A Worked Example in Interface Design: A Minibinder for a DUF3471 Domain

The target is a DUF3471 domain-containing protein from Psychroserpens.

Target sequence: MDKTPPAEREELTLDADVLNTYMGTYEIQPGFNLAISVRDNKLYGVATGQGEVELFAAEKDKFFLKVVAAEINFTRNAEGSVESLTLFQGGQEMLGKKID

Starting binder, the first incumbent: QSLEAAALRRRPGESIDEFYERISREFNRDGGFALAYIMFAVDEETFRKGPGEIFRKVREAARQLRRNFGITLSEELIRALEEYFRLRYEELQ

Co-folded model of the target and the binder:
């Protein structure tokens, strides 16, 4: 059963204040970072040297991509600030630590 | 051999998700980094432009993996990724 029809996946709309908490650059490994930005109440990711992909919220702190099979979950510290993300893709989990 | 070439082609009756899962295992050795690199090279604008631009970006990313990270993907694996993206593009139309 195909689980990726893009128009049928439910999306959560998040307030701009919440979206702004995700902004930053996350290092997955040397030479490969994921820069997260907000534009027009939408979240975008740009990998080093690549173009922009849109991230869609499944719930607070949990996002998915529509053009490729990948998910990104953000992790917050005890103060509620985002400290890292985890990229889920191809059966693997790759941690990206916020470096800014 | 060609045994690797035959194993990486989509099989009769295999869904797009099953095909993706099978080819993604070829990337387990590096923890999925090369797969992530290729997948993020096919950005929103590239995907919207269709298979010609998608394939160009996949091959450019493969060259960057070799040049910048010392990772060489076989031609068969590159063609498998291209086929996966073509199928995904058609599904999203």
């Amino acid at each position: 059963m195909d689980k990726t029809p893009p128009a049928e996946r439910e999306e959560l709309t998040l307030d701009a204040d919440v979206l702004n908490t995700y902004m930053g650059t996350y290092e997955i490994q040397p030479g490969f970072n994921l820069a997260i930005s907000v534009r027009d109440n939408k979240l975008y990711g740009v990998a080093t040297g690549q173009g922009e992909v849109e991230l869609f919220a499944a719930e607070k702190d949990k996002f998915f991509l529509k053009v490729v099979a990948a998910e990104i979950n953000f992790t917050r510290n005890a103060e509620g600030s985002v400290e890292s993300l985890t990229l889920f893709q191809g059966g693997q989990e790759m941690l990206g630590k916020k470096i800014d | 051999q060609s045994l690797e070439a035959a194993a990486l082609r989509r099989r009769p009756g295999e869904s797009i998700d099953e095909f993706y899962e099978r080819i993604s295992r070829e990337f387990n050795r590096d923890g999925g980094f090369a797969l992530a690199y290729i997948m993020f090279a096919v950005d929103e604008e590239t995907f919207r432009k269709g298979p010609g631009e998608i394939f160009r970006k996949v091959r450019e990313a493969a060259r960057q993996l070799r040049r910048n990270f010392g990772i060489t993907l076989s031609e068969e694996l590159i063609r498998a990724l291209e086929e996966y993206f073509r199928l995904r593009y058609e599904e999203l139309q």

All structures and binding outcomes described here were computed; none was measured in a laboratory.

1. In simulations of the complex with the target, the F40Y/A41G/F69I variant bound far less favorably than the incumbent, which was kept. In the incumbent, the binder's Phe40, on helix 3, filled a nonpolar pocket formed by target residues Leu34, Ala47, Val53, Leu65 and Leu87. Ala41 beside it only brushed target Gln50, and Phe69 on helix 5 lightly met Gln29, Pro30 and Gly31. The variant's pose was too uncertain to show what replaced these contacts. One possible reason is that tyrosine brought a polar hydroxyl into a greasy pocket.

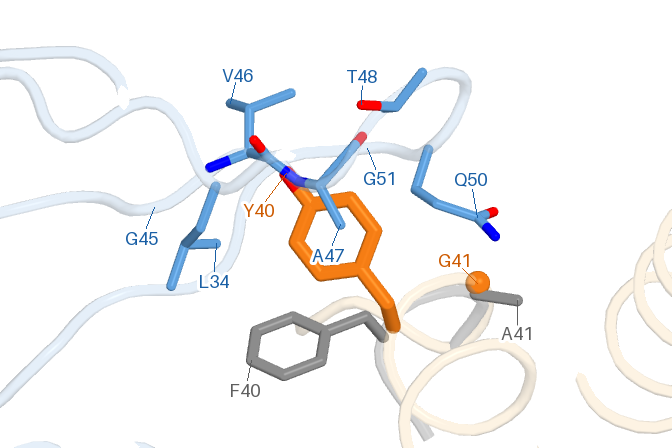
The F40Y and A41G replacements laid onto the earlier pose, with old side chains gray, new ones orange and target residues, including Leu34, Ala47 and Gln50, blue. Each close-up shows one of several predicted models, with close polar atoms joined by dashes; the discussion ignores those that don't recur across predictions.

2. Note: Y20F/A36N/D43Y was expected to weaken the complex with the target severely, so the incumbent stood. Tyr20, on binder helix 2, had packed against target Ala69 and Gly90 and hydrogen-bonded to the backbone of Gly90. Phe20 has no hydroxyl to make that bond, and it kept only a faint touch on Gly90. On helix 3, Asn36 reached target Leu87 and Met94, but the backbone hydrogen bond from position 36 to Gln89 was gone. In the loop, Tyr43 still met Gly51 but lost Asp43's contact with Glu52 and its hydrogen bond to the Gly51 backbone. Binder Glu44 also lost several contacts, so the blame cannot be divided.

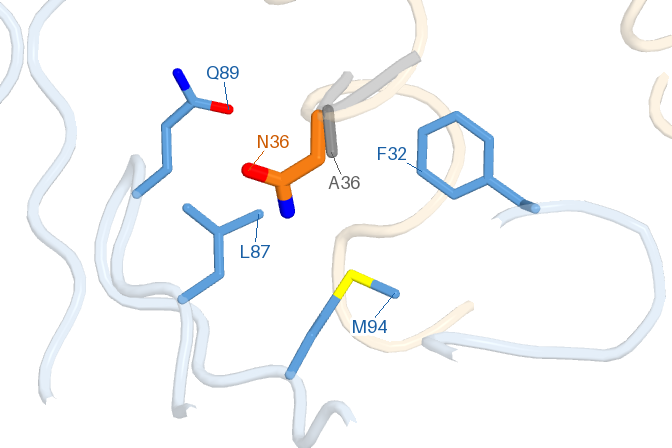
The A36N replacement, shown with target Phe32, Leu87, Gln89 and Met94.

3. The effect of L35N/Y37R/E44G on predicted binding was strongly detrimental, and the incumbent remained. Binder Leu35 had packed on target Gln89; Asn35 met it only through a backbone hydrogen bond. Arg37 kept Tyr37's contact with Phe32 and its backbone bond to Gln50, and added a hydrogen bond to the backbone of Gly31. At the start of helix 4, Gly44 kept a backbone pairing with target Glu52 but lost the packing on Val53 and Val67 and the hydrogen bond to the Glu54 backbone. Glycine has no side chain to make those contacts, which may account for part of the loss.

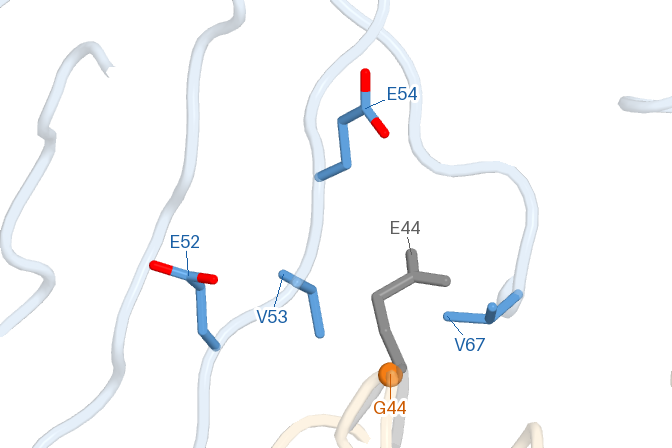
The E44G replacement, shown with target Glu52, Val53, Glu54 and Val67.

4. N28Q/A36Y/D43K likely made the binder, relative to the incumbent, a much looser one by prediction, and it was set aside. Binder Asn28, on helix 2, had hydrogen-bonded to target Gln92. Ala36 had packed on Met94 and bonded through its backbone to Gln89, while Asp43 had bonded to the backbone of Gly51 and packed on Gly51 and Glu52. No reliable arrangement emerged for the new side chains. Tyrosine is far bulkier than alanine, so crowding at position 36 is a plausible cause, though not an isolated one.

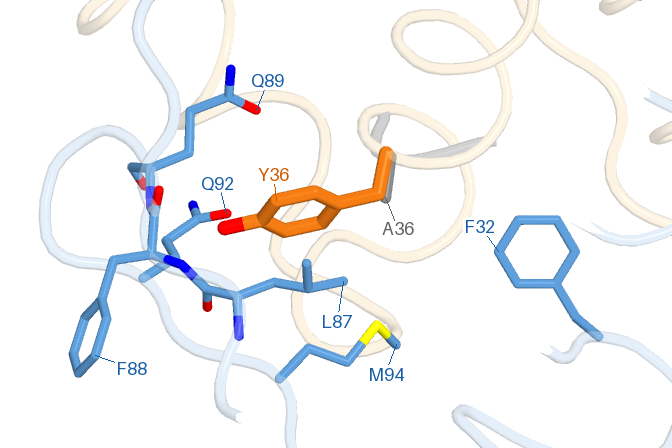
The A36Y replacement, shown with target Phe32, Leu87, Gln89, Gln92 and Met94.

5. In simulations of the complex with the target, the Y20R/F33L/F40Y variant bound far less favorably than the incumbent, which was retained. Binder Phe33, on helix 3, had packed on target Gln29 and Phe32; Tyr20 had served Ala69 and Gly90, and Phe40 the nonpolar pocket. The variant's contacts could not be modelled with confidence. Leucine at 33 stays nonpolar, so the polar hydroxyl at 40 and the charge at 20 are likelier sources of trouble, but the three were never separated here.

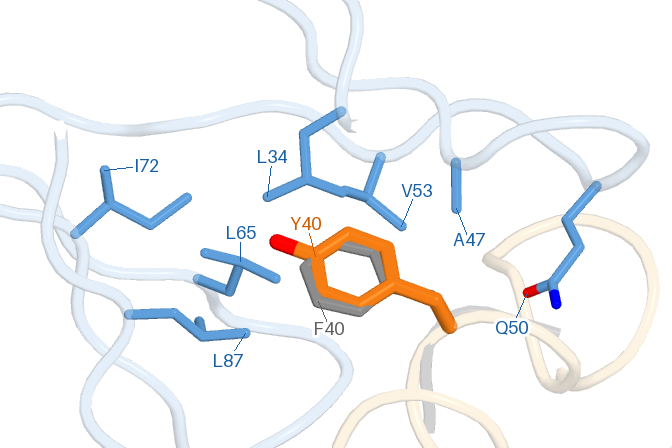
The F40Y replacement, shown with target Leu34, Ala47, Val53, Leu65 and Leu87.

6. Note: Y20S/Y37L/F69T was expected to weaken the complex with the target by a wide margin, leaving the incumbent in place. Binder Tyr37, on helix 3, had laid its ring on target Phe32 and bonded through its backbone to Gln50. Tyr20 had covered Ala69 and Gly90, and Phe69 had sat lightly near Gln29, Pro30 and Gly31. The new pose was not trustworthy enough to read. All three replacements removed an aromatic ring, a shared loss that may explain the result.

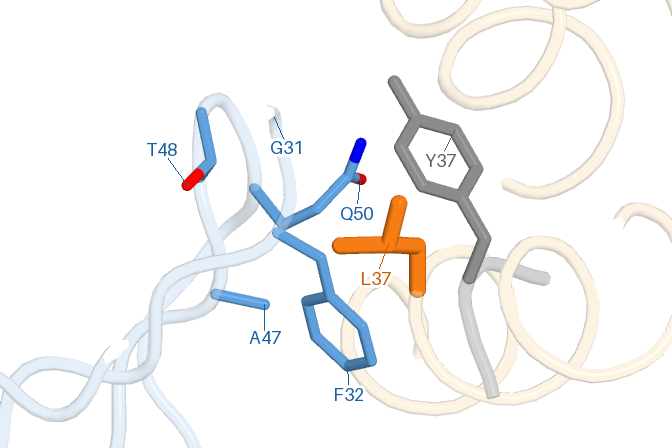
The Y37L replacement, shown with target Gly31, Phe32 and Gln50.

7. The effect of G32P/F33L/D43T on predicted binding was favorable, and all three replacements were carried forward in a new incumbent. On binder helix 3, Pro32 packed on target Gln92 and Met94, which Gly32 had only grazed; proline offers more nonpolar surface than glycine, a likely benefit. Leu33 kept Phe33's contacts with Gln29 and Phe32. In the loop, Thr43 gave up Asp43's hydrogen bond to the Gly51 backbone but packed on Gly51, Glu52 and Val53. Nearby, Asn28 exchanged its hydrogen bond to Gln92 for packing there and a bond to the backbone of Gly90. The gain belongs to the set.

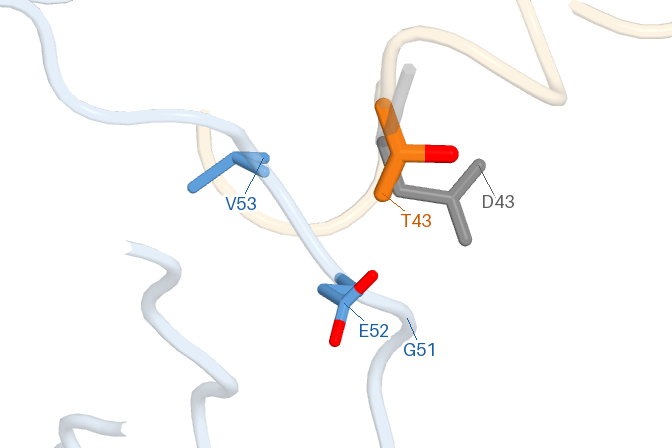
The D43T replacement, shown with target Gly51, Glu52 and Val53.

8. Y37F/E44Y/R88K likely made the binder, relative to the incumbent, a looser one by prediction, and it was not adopted. Phe37 kept the contact with target Phe32 and added Gln50. At 44, tyrosine still packed on Val67 but lost glutamate's packing on Glu54 and its hydrogen bond to that residue's backbone. Arg88, on binder helix 6, had bonded to the backbone of target Lys66; Lys88 merely skimmed Val67. These two lost hydrogen bonds probably outweighed the extra contact at 37.

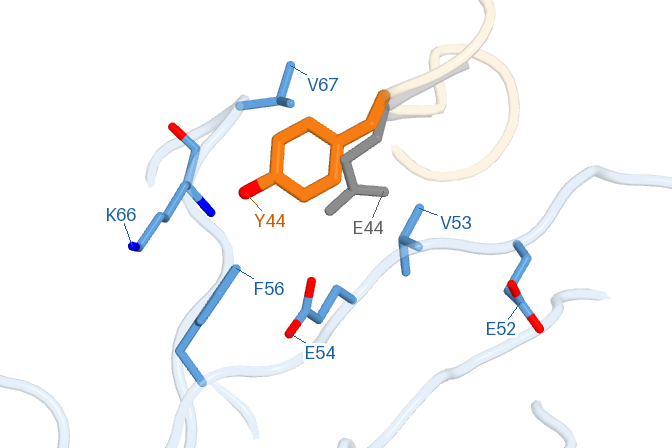
The E44Y replacement, shown with target Glu52, Val53, Glu54 and Val67.

9. In simulations of the complex with the target, the L33K/A41K/R88G variant bound far less favorably than the incumbent, which stood. Binder Leu33 had packed on target Gln29 and Phe32, Ala41 had lain close to Gln50, and Arg88 had bonded to the Lys66 backbone. The replacements gave no dependable pose. Lysine's charge is a poor match for the ring of Phe32, which may have contributed.

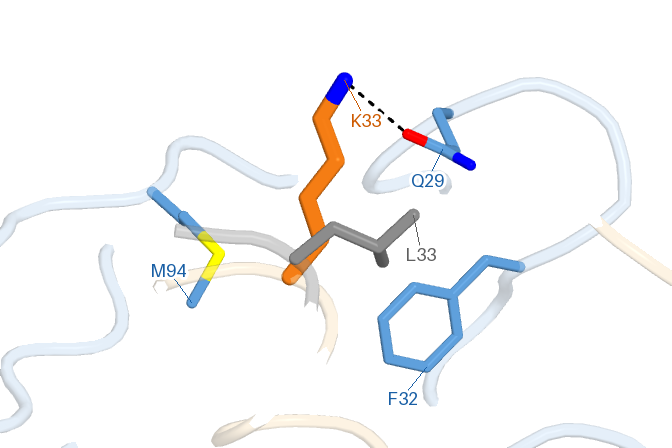
The L33K replacement, shown with target Gln29, Phe32 and Met94.

10. Note: S24N/L35M/F69P was expected to weaken the complex with the target, and the incumbent was kept. On binder helix 2, Asn24 touched target Gly90 and Gln92 only lightly, where Ser24 had packed on Gly90. Met35 held Gln89 more loosely than Leu35 had. Pro69 lost the contact with Gly31, perhaps because it lacks phenylalanine's broad ring. Tyr20 gained a hydrogen bond to Gln89, but Asn28 lost its bond to the Gly90 backbone.

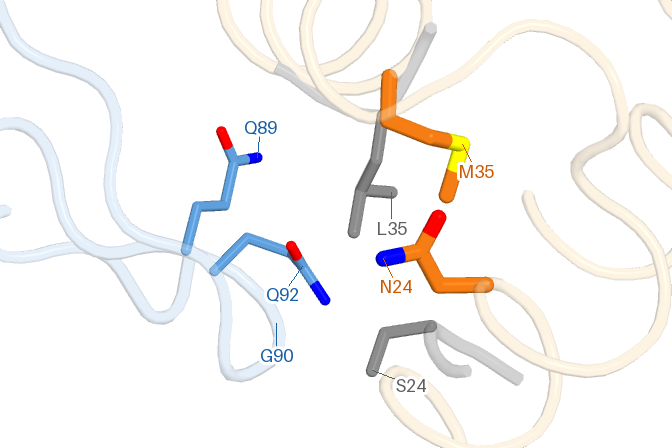
The L35M and S24N replacements, shown with target Gln89, Gly90 and Gln92.

11. The effect of E44D/Q64E/F85Y on predicted binding was favorable, and the trio entered a new incumbent. Asp44 kept the hydrogen bond to the backbone of target Glu54, restored a backbone pairing with Glu52 and packed on Glu52 and Val53, although it gave up Val67 and still sat near the like charge of Glu54. The shorter acid may simply suit this tight spot. On helix 6, Tyr85 packed on Val67 as well as Phe85's partner, Val68. Glu64, on helix 5, remained a marginal neighbor of Gln50, as Gln64 had been. No single replacement can claim the gain.

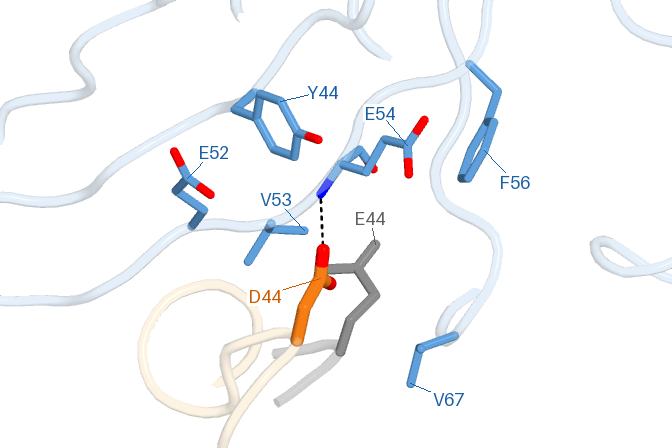
The E44D replacement, shown with target Glu52, Val53, Glu54 and Val67.

12. L35V/Y37F/F47L likely made the binder, relative to the incumbent, a far looser one by prediction, and it was rejected. Val35 scarcely reached target Gln89, as might be expected of a side chain shorter than leucine. Phe37 held Phe32 and gained Gln50, while Leu47, on helix 4, still packed on Val67 as Phe47 had. Asp44 lost its pairing with Glu52 and its contact with Val53. These changes seem modest beside so large a predicted loss.

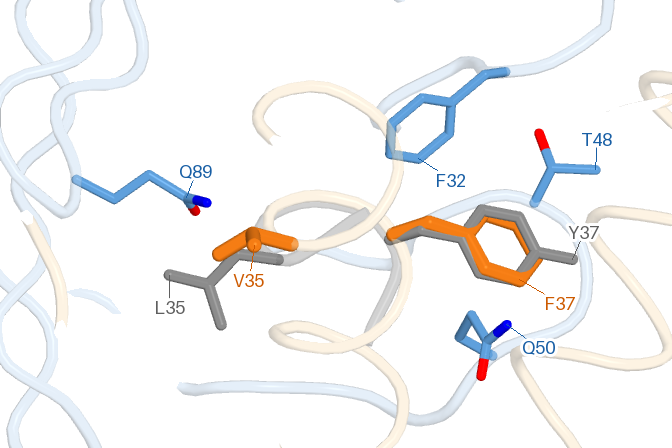
The Y37F and L35V replacements, shown with target Phe32, Gln50 and Gln89.

13. In simulations of the complex with the target, the F27L/M39N/L77E variant bound more favorably than the incumbent and replaced it, with all three replacements carried forward. Binder Met39, on helix 3, had packed on target Val68, Ala70, Leu87 and Gln89. Asn39 kept only the packing on Val68 but formed a hydrogen bond to Gln89, a polar match that may have helped. Positions 27, on helix 2, and 77, on helix 6, had no steady target contact before or after, so the contacts do not reveal what they contributed.

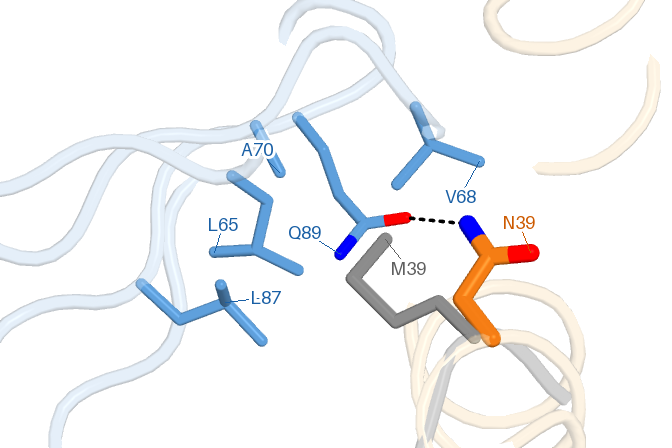
The M39N replacement, shown with target Val68, Ala70, Leu87 and Gln89.

14. Note: R25Q/L33V/N39L was expected to weaken the complex with the target, and the incumbent held. Gln25, on binder helix 2, lost Arg25's packing on target Gly90. Val33 kept Gln29 and Met94 but lost Phe32. Leu39 packed on Leu65, Val68 and Leu87, yet gave up the hydrogen bond to Gln89. Added nonpolar contact apparently did not make up for the losses, of which that polar bond may be one.

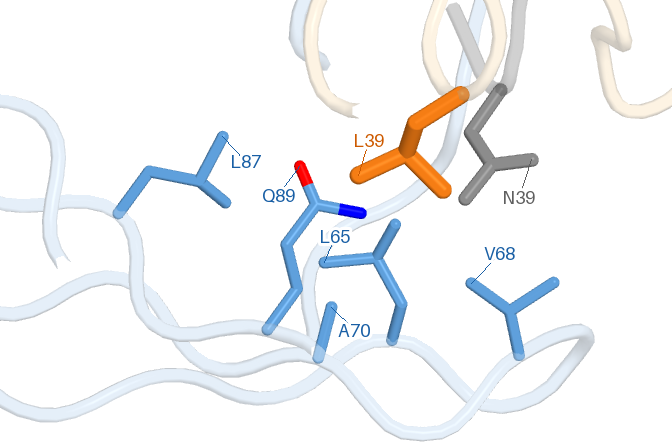
The N39L replacement, shown with target Leu65, Val68, Leu87 and Gln89.

15. The effect of Y37F/A41R/F47K on predicted binding was strongly detrimental, so the incumbent was unchanged. Arg41 packed on target Gln50 and hydrogen-bonded to it, well beyond Ala41's slight touch, and Phe37 still met Phe32. Lys47, however, kept only a trace of Phe47's packing on Val67. A charged side chain suits that nonpolar neighbor poorly, which may be why new bonds elsewhere did not rescue the variant.

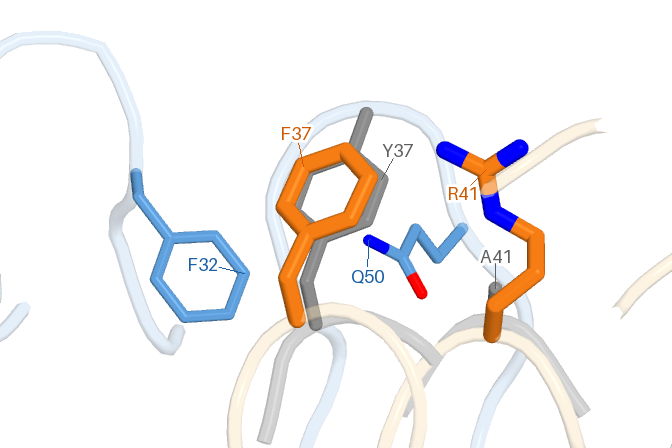
The Y37F and A41R replacements, shown with target Phe32 and Gln50.

16. L33Q/F40H/F69V likely made the binder, relative to the incumbent, a much looser one by prediction, and the incumbent was retained. Binder Leu33 had packed on target Gln29, Phe32 and Met94, Phe40 on Leu34, Val53, Leu65 and Leu87, and Phe69 on Gly31. No credible pose showed their replacements' contacts. Histidine and glutamine are both more polar than the residues they replaced, a probable handicap at these nonpolar contacts.

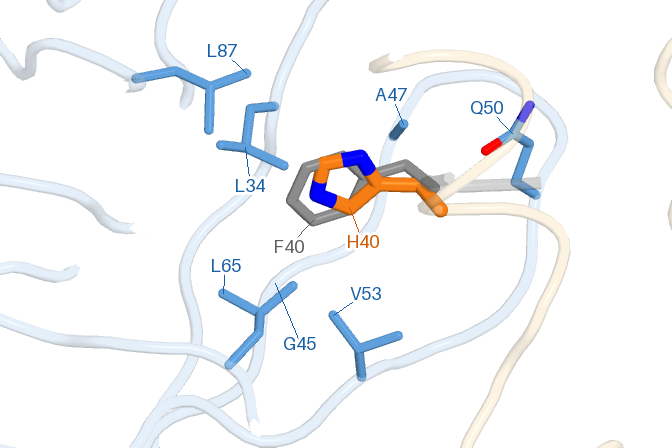
The F40H replacement, shown with target Leu34, Ala47, Val53, Leu65 and Leu87.

The best design overall was therefore the incumbent formed by F27L/M39N/L77E on top of the two earlier favorable sets. It was predicted to bind far better than the starting binder.

Final binder: QSLEAAALRRRPGESIDEFYERISRELNRDGPLALAYINFAVTDETFRKGPGEIFRKVREAARELRRNFGITLSEEEIRALEEYYRLRYEELQ

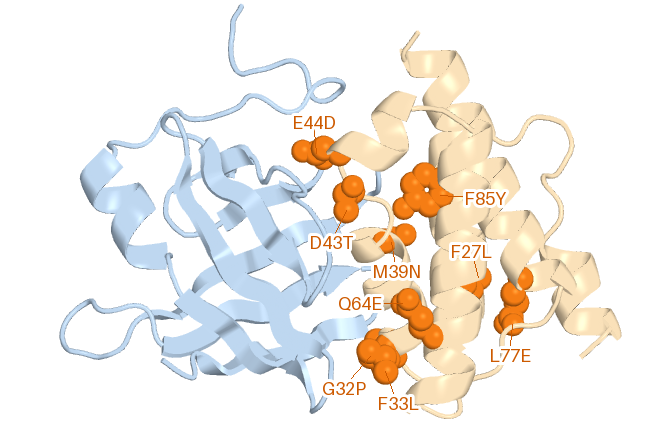
The whole final complex, with the target pale blue, the binder pale orange and the side chains that differ from the start shown as orange spheres.

What does this target want from a binder? The predictions favor a nonpolar core on helix 3. Phenylalanine at 40 suits the pocket of Leu34, Val53, Leu65 and Leu87; every variant with tyrosine or histidine there fared far worse, though always alongside other changes. Leucine at 33 suits Phe32 and Met94, while lysine, glutamine and valine all appeared in losing sets. Leucine at 35 and tyrosine at 37 are also best left alone, as is phenylalanine at 47, facing Val67.

Around this core, the predictions favor selective polarity: asparagine at 39 for Gln89, and a short acid at 44 for the backbone near Glu52 and Glu54. Threonine at 43 and proline at 32 belonged to a favorable set, as did tyrosine at 85, but none was tested alone. Tyrosine at 20, asparagine at 28 and arginine at 25 and 88 merit keeping, with the same caution.

The patterns to avoid are polar or charged groups in the nonpolar pocket, bulk at 36, and the assumption that an added contact must help: arginine at 41 and leucine at 39 both gained contacts in variants predicted to bind less well.